A helix-borne tryptophan marks the binding site on the target, a Roadblock/LAMTOR2 domain-containing protein from Nitrososphaera viennensis. The binder was a nanobody. All structures and changes in binding described here came from computation, with none measured experimentally.

Target sequence: MHVGELSLEWLVKSHNDILIAALLEAEKPLDWYVREGMPVPNEETWRQMIIKVQLIMSMVKDASGYLGDFKHLSVQHELAVVRLFPVGRKKVLCIVSKPEPESKIIGLIREFITRINDL

Starting nanobody: QVQLQESGGGLVQAGGSLRLSCAASGSDISSALVTWYRQAPGKQREWVATMIDRAIPHYASSVEGRFTLSRDNAKNTVYLQMNSLKPEDTAVYYCNLVDRRYFYWGQGTQVTVSS

The two are predicted to dock like this:
Amino acid sequence: MHVGELSLEWLVKSHNDILIAALLEAEKPLDWYVREGMPVPNEETWRQMIIKVQLIMSMVKDASGYLGDFKHLSVQHELAVVRLFPVGRKKVLCIVSKPEPESKIIGLIREFITRINDL
Amino acid sequence: QVQLQESGGGLVQAGGSLRLSCAASGSDISSALVTWYRQAPGKQREWVATMIDRAIPHYASSVEGRFTLSRDNAKNTVYLQMNSLKPEDTAVYYCNLVDRRYFYWGQGTQVTVSS
Repeated sequence: MHVGELSLEWLVKSHNDILIAALLEAEKPLDWYVREGMPVPNEETWRQMIIKVQLIMSMVKDASGYLGDFKHLSVQHELAVVRLFPVGRKKVLCIVSKPEPESKIIGLIREFITRINDL
Repeated sequence: QVQLQESGGGLVQAGGSLRLSCAASGSDISSALVTWYRQAPGKQREWVATMIDRAIPHYASSVEGRFTLSRDNAKNTVYLQMNSLKPEDTAVYYCNLVDRRYFYWGQGTQVTVSS
């Protein structure tokens, strides 16, 4: 029997449609995992993505008092779907998946978030 | 100590049925995330079914309508009922349990579907 601690590697490997997971706080990644064979963004690309993610998350949170709590943002690209999930107050989980992923991967990601936040 | 025991695999003809069991000890499955995966020889492990929000089953599109996930908390066991089996369902089926921050894998049970 194999045992381990939950990680971004576990999350990416939990479903074949999940390609990249990154846990972001402020302007830098706390941790990340890229599925084997996927290209790894260079340092400048990472930095630009993180800055834009923080801006977008700030903008969407402005509406949460009216619409209820913000849950996640999904951005559809030709080659991938990028989703941003708040994790606690300060962190964002960024998930990159195949362009037409199983719609149910969101539930898996939320179960992961719940369990890494359960202190 | 958490232990997982998969069972119920075997050889079956196409169109047949099998029921897989994942019996857990050392962890309460009512609060755990339990997932079935499968892996055919030479292929990557593939997600099959998960119980989300402790009660709502979700399935891969390739098995939806044919497989049913259920749970018996009194026996601390999760079941995967597999109906209308096809040769492409042939694989080793693994149970994965997540309890708090830890994941656990069983050793798997072989399912072979002959045409």

Numbering is sequential along each chain and follows no antibody scheme. In the starting model, the binder's CDR3 ran along the target's N-terminal strand and met target Trp10, while CDR1 and CDR2 faced the C-terminal helix. Each variant was made from, and compared with, the current lead, initially this design.

## Variant 1

In CDR3, valine 98 and tyrosine 102 were both changed to isoleucine. The valine had contacted target Leu6, Trp10 and Arg115, and the tyrosine target Glu5. Predicted affinity fell sharply. The binder could not be placed reliably, so the contacts offered no explanation.

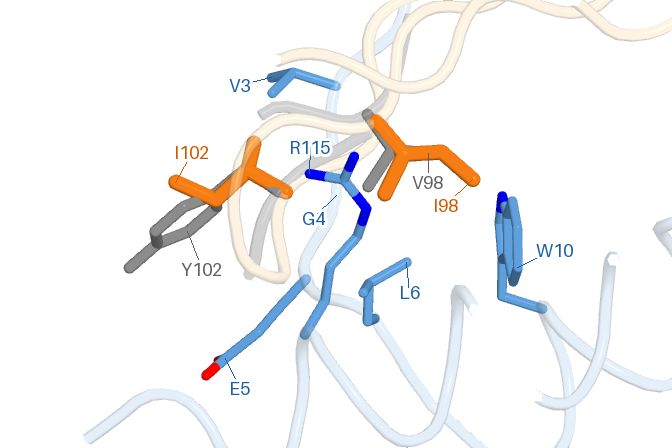
Valine 98 and tyrosine 102 to isoleucine, overlaid on the earlier pose near target Glu5 and Trp10, with old side chains gray, new ones orange and target residues blue. Each close-up shows one of several predicted models, with close polar atoms joined by dashes; the discussion ignores those that don't recur across predictions.

## Variant 2

The CDR1 replacements were serine 31 to threonine and leucine 33 to tyrosine. The serine's backbone had hydrogen-bonded to target Arg115, and the leucine had rested against target Glu111. The predicted effect was strongly negative. No dependable pose emerged; the tyrosine may have crowded the helix.

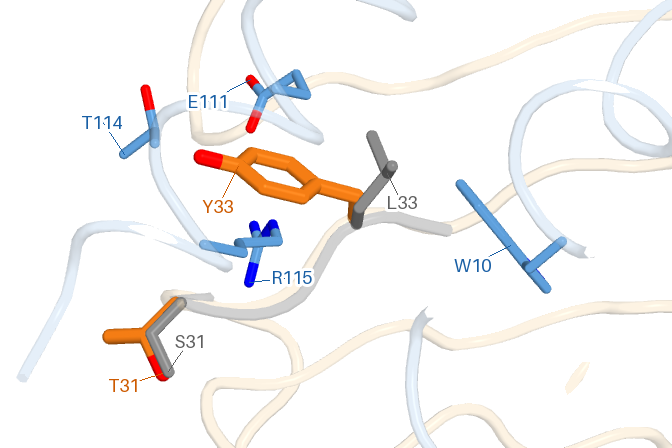
Serine 31 to threonine and leucine 33 to tyrosine, overlaid on the earlier pose near target Glu111 and Arg115.

## Variant 3

Serine 31 to lysine was paired with isoleucine 52 to leucine in CDR2. The serine had made its backbone bond to target Arg115, and the isoleucine had covered target Gly107 and Leu108. Predicted affinity rose, and this became the current lead. The lysine kept the bond, the leucine retained only Gly107, and binder Trp47 reached target Lys104. These shifts did not clearly explain the gain.

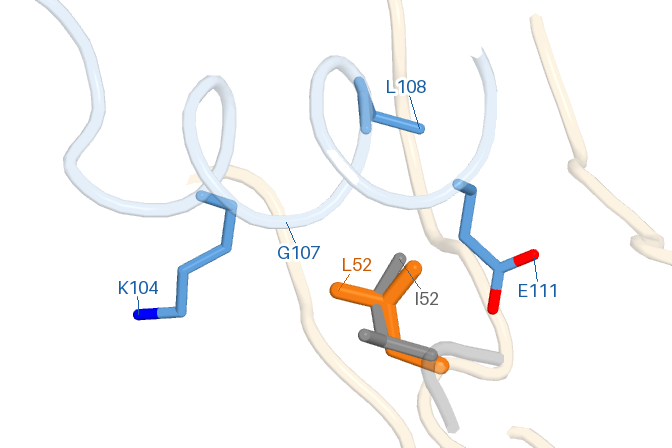
Isoleucine 52 to leucine beside target Gly107 and Leu108.

## Variant 4

This variant combined proline 57 to threonine in CDR2 with valine 98 to alanine and phenylalanine 103 to glutamate in CDR3. The proline had lacked a steady partner, the valine had met target Leu6, Trp10 and Arg115, and the phenylalanine had spanned target Val3 through Leu6, plus Trp10. The modelled interface deteriorated. The threonine grazed target Lys104, the alanine lost Arg115, and the glutamate lost Val3 and Glu5. Reduced packing probably contributed.

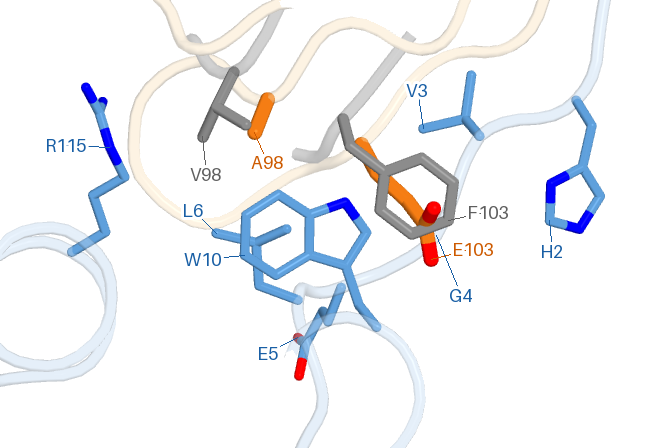
Phenylalanine 103 to glutamate and valine 98 to alanine near target Leu6, Trp10 and Arg115.

## Variant 5

In CDR3, arginine 101 to aspartate accompanied phenylalanine 103 to tyrosine. The arginine had formed a salt bridge with target Glu5 and contacted Leu6 and Leu119; the phenylalanine had lain against the target's strand and Trp10. Predicted affinity was much lower. The pose was uncertain, but an acid facing Glu5 could have turned attraction into repulsion.

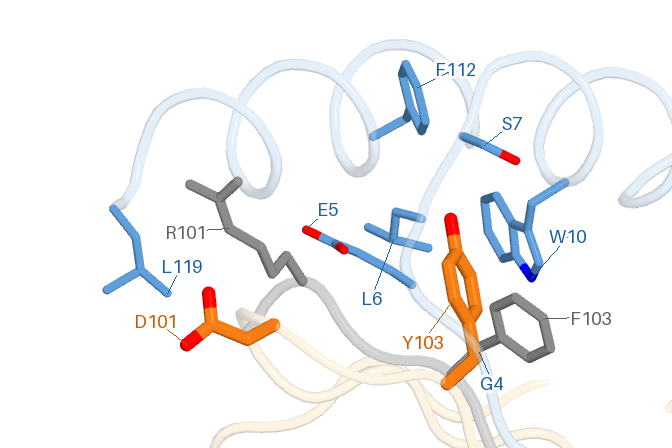
Arginine 101 to aspartate and phenylalanine 103 to tyrosine, overlaid on the earlier pose near target Glu5 and Trp10.

## Variant 6

Alanine 32 in CDR1, which had brushed target Arg115, was changed to tryptophan, and tyrosine 102, which had leaned on target Glu5, to asparagine. Predicted affinity fell steeply. Without a trustworthy complex, added bulk and lost aromatic packing both remained possible causes.

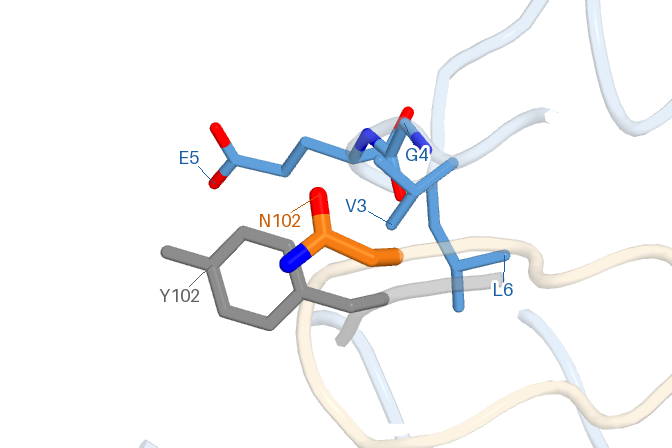
Tyrosine 102 to asparagine, overlaid on the earlier pose beside target Glu5.

## Variant 7

Leucine 33 to isoleucine came with phenylalanine 103 to glutamate. The leucine had contacted target Glu111, and the phenylalanine the target's strand and Trp10. The predicted effect was negative. The isoleucine added target Trp10 and Arg115, whereas the glutamate kept only Trp10 and a backbone bond with Gly4. Binder Trp47 displaced binder Tyr37 as the partner of target Ser14. Lost strand packing may have outweighed the gains.

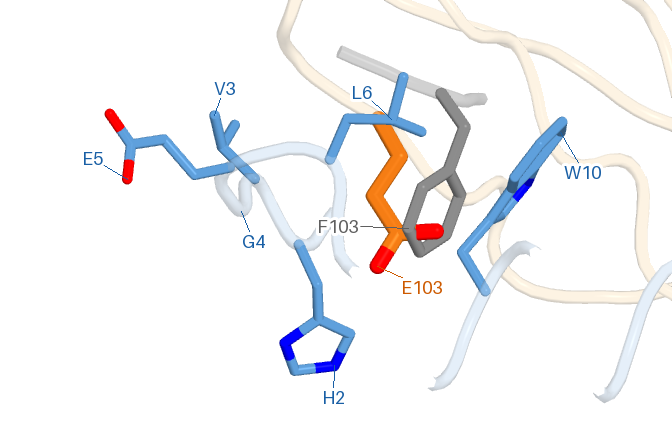
Phenylalanine 103 to glutamate beside target Gly4 and Trp10.

## Variant 8

Aspartate 53 to serine and alanine 55 to glycine, both in CDR2, joined phenylalanine 103 to glutamate. The aspartate had sat near the similarly charged target Glu111, the alanine had made no lasting contact, and the phenylalanine had covered the target's strand and Trp10. Predicted affinity was far lower, with no reliable placement. Any relief of charge repulsion was apparently insufficient.

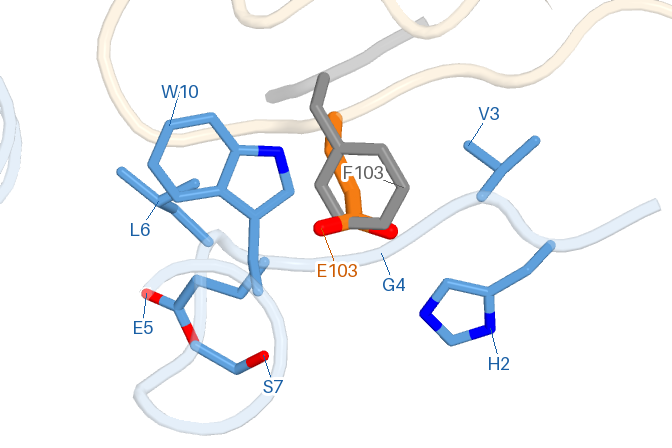
Phenylalanine 103 to glutamate with target His2 through Ser7 and Trp10.

## Variant 9

The replacements were arginine 101 to valine and phenylalanine 103 to tyrosine. The arginine had paired with target Glu5, and the phenylalanine had met the target's strand and Trp10. The predicted effect was strongly negative, and the pose unresolved. As in variant 5, losing the salt bridge or adding the tyrosine hydroxyl could have been responsible.

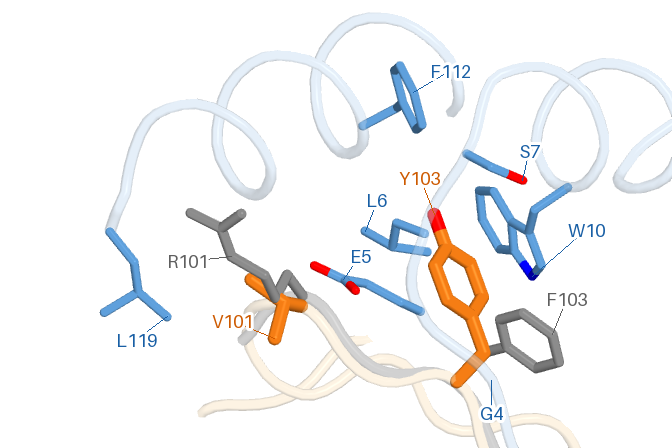
Arginine 101 to valine and phenylalanine 103 to tyrosine, overlaid on the earlier pose near target Glu5 and Trp10.

## Variant 10

Arginine 54 in CDR2, without a steady target partner, was changed to serine, and phenylalanine 103, against the target's strand and Trp10, to glutamate. Predicted affinity fell markedly. No convincing pose was available to show why, although both replacements made the binder more negative at a site bearing several acids.

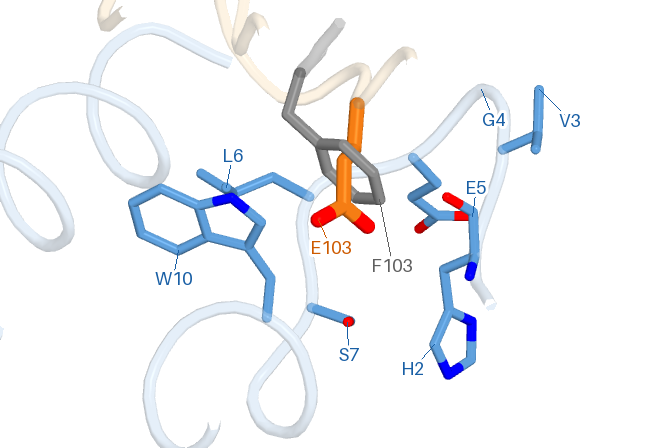
Phenylalanine 103 to glutamate near target Glu5, Leu6 and Trp10.

## Variant 11

Leucine 52 to tyrosine was combined with valine 98 to phenylalanine. The leucine had touched target Gly107, and the valine had nestled among target Leu6, Trp10 and Arg115. Predicted affinity was much lower. The binder found no well-defined position, possibly because one or both rings lacked room.

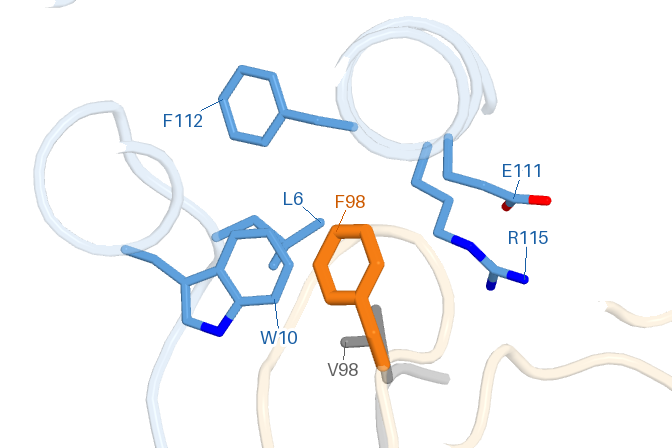
Valine 98 to phenylalanine, overlaid on the earlier pose among target Leu6, Trp10 and Arg115.

## Variant 12

Histidine 58 to serine in CDR2 accompanied leucine 33 to isoleucine and phenylalanine 103 to glutamate. On the target, the histidine had contacted Lys104, the leucine Glu111, and the phenylalanine the strand and Trp10. The modelled interface improved, and all three replacements entered the current lead.

The serine hydrogen-bonded to target Glu102, the isoleucine met target Trp10, Glu111 and Arg115, and the glutamate retained target Gly4 and Trp10. In the binder's framework, Gln44 bonded to target Glu36. Only the serine distinguished this variant from variant 7, so it accounted for the reversal in this background, plausibly because its small hydroxyl side chain suited the Glu102 carboxylate.

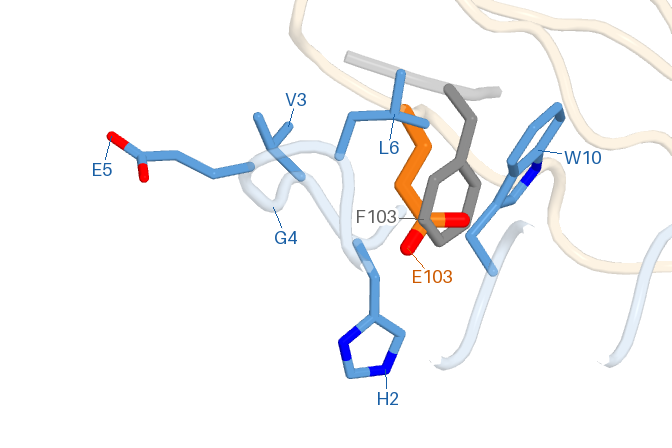
Phenylalanine 103 to glutamate alongside target Gly4 and Trp10.

## Variant 13

Isoleucine 33 was changed to proline, and threonine 50 in CDR2 to arginine. The isoleucine had contacted target Trp10, Glu111 and Arg115; the threonine had bonded to the backbone of target Ser14. The modelled interface deteriorated severely. The arginine kept that bond and reached target Leu108, but the proline lost Trp10, and binder Tyr37 and Trp47 lost contacts. Proline may have distorted CDR1, or the long arginine may have pushed the framework away.

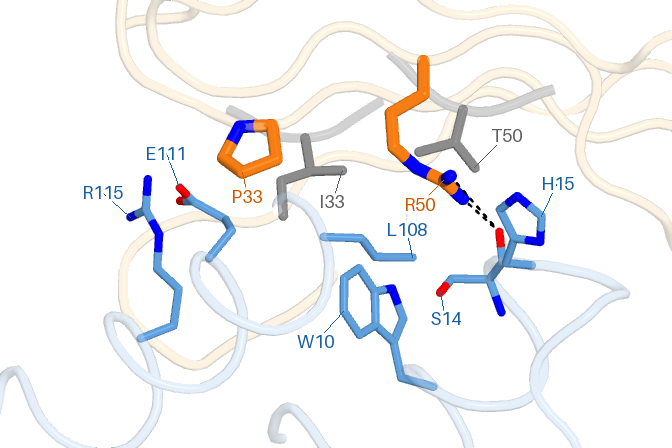
Isoleucine 33 to proline and threonine 50 to arginine near target Trp10, Ser14 and Leu108.

## Variant 14

In CDR2, isoleucine 56 to leucine was paired with serine 58 to tyrosine. The isoleucine had skimmed target Lys104, and the serine had bonded to target Glu102. Predicted affinity fell. The leucine stayed peripheral, while the tyrosine lay against target His15 and Lys104 without the Glu102 bond. Together with the earlier histidine, this suggested that a ring served position 58 less well than serine.

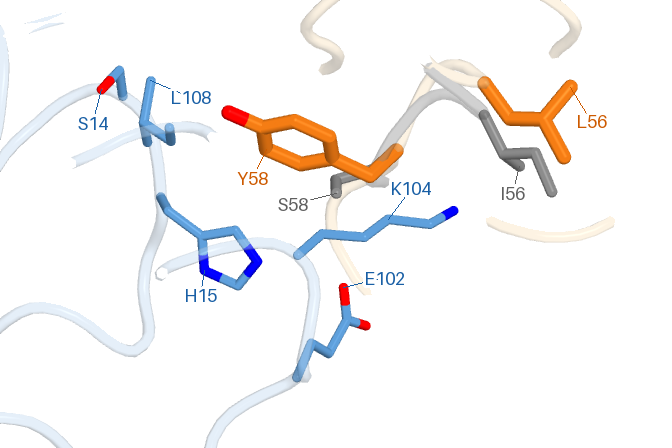
Serine 58 to tyrosine and isoleucine 56 to leucine near target His15, Glu102 and Lys104.

## Variant 15

Threonine 35 to methionine in CDR1 came with arginine 100 to histidine in CDR3. The threonine had lightly touched target Trp10, and the arginine's backbone had bonded to target Arg115. The predicted effect was strongly negative. The methionine reached target Trp10 and Ser14, and the histidine bonded to target Asp118. However, the Arg115 bond disappeared, as did that between binder Thr50 and target Ser14, so the new contacts may have displaced more useful ones.

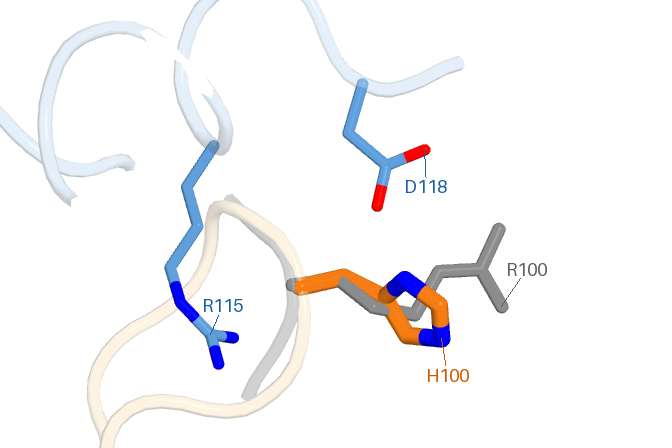
Arginine 100 to histidine beside target Arg115 and Asp118.

## Variant 16

Isoleucine 56 and proline 57 in CDR2 were both changed to threonine. The isoleucine had grazed target Lys104, to which the proline's backbone had hydrogen-bonded. Predicted affinity was higher, making this the current lead. Both interactions persisted, and binder Leu52 left target Gly107, so the contacts did not explain the gain. Polar residues may simply have suited this edge of the interface.

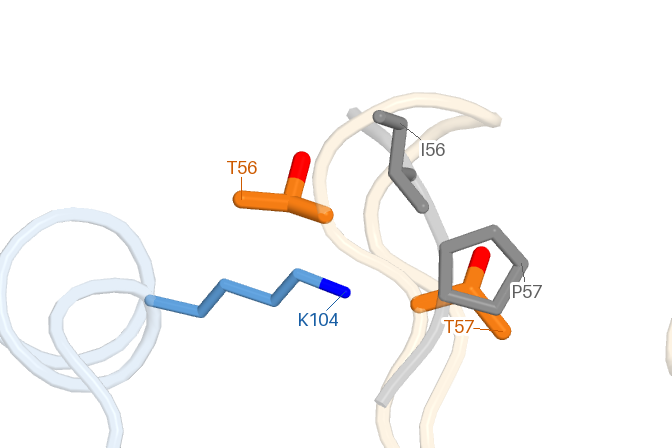
Isoleucine 56 and proline 57 to threonine beside target Lys104.

## Variant 17

The CDR3 replacements were arginine 100 to histidine, tyrosine 102 to histidine and tyrosine 104 to arginine. Arginine 100 had bonded to target Arg115 and formed a salt bridge with Asp118; the tyrosines had rested on target Glu5 and Val3, respectively. Predicted affinity fell sharply. The pose was unreliable, leaving loss of the salt bridge or of strand packing as tentative explanations.

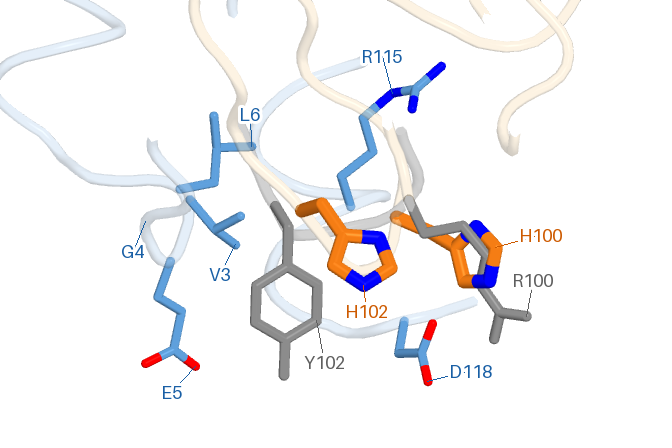
Arginine 100 and tyrosine 102 to histidine, overlaid on the earlier pose near target Glu5, Arg115 and Asp118.

## Final design

Variant 16 was the best overall, with a confidently modelled interface and much higher predicted affinity than the start. It carried Lys31 and Leu52 from variant 3, Ile33, Ser58 and Glu103 from variant 12, and its own Thr56 and Thr57.

Final nanobody: QVQLQESGGGLVQAGGSLRLSCAASGSDISKAIVTWYRQAPGKQREWVATMLDRATTSYASSVEGRFTLSRDNAKNTVYLQMNSLKPEDTAVYYCNLVDRRYEYWGQGTQVTVSS

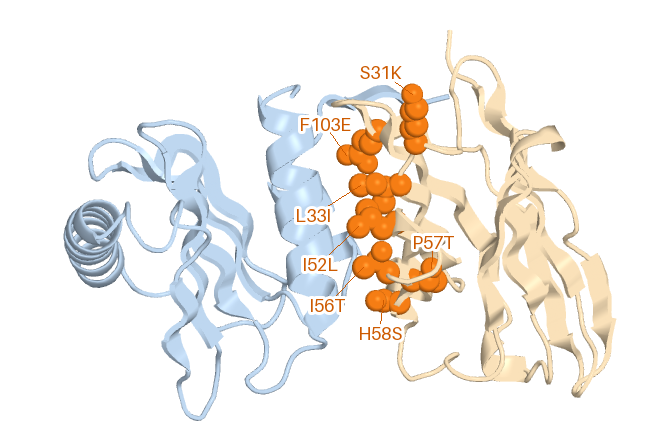
The final complex, with the target pale blue, the binder pale orange and side chains differing from the start as orange spheres.

## What the predictions favored

The predictions favored a CDR3 running along the target's strand, with the backbones of binder residues 101, 103 and 105 bonded to target Leu6, Gly4 and His2. Moderate aliphatic side chains at binder positions 33 and 98 met target Trp10 and Arg115. The best design retained arginines at 100 and 101 opposite target Asp118 and Glu5, and tyrosines at 102 and 104 against the strand. Binder Tyr37, Trp47 and Thr50 hydrogen-bonded to the target backbone at Lys13 and Ser14.

The clearest preference was for serine at binder position 58, facing target Glu102. Threonines at 56 and 57 were favored as a pair, whereas glutamate at 103 was accommodated without evidence that it helped. The cautions are less certain because replacements came in groups: the predictions disfavored binders with bulkier residues at 32, 35 or 50, tyrosine at 33, 52, 58 or 103, proline at 33, a size change at 98, or loss of the CDR3 arginines and tyrosines.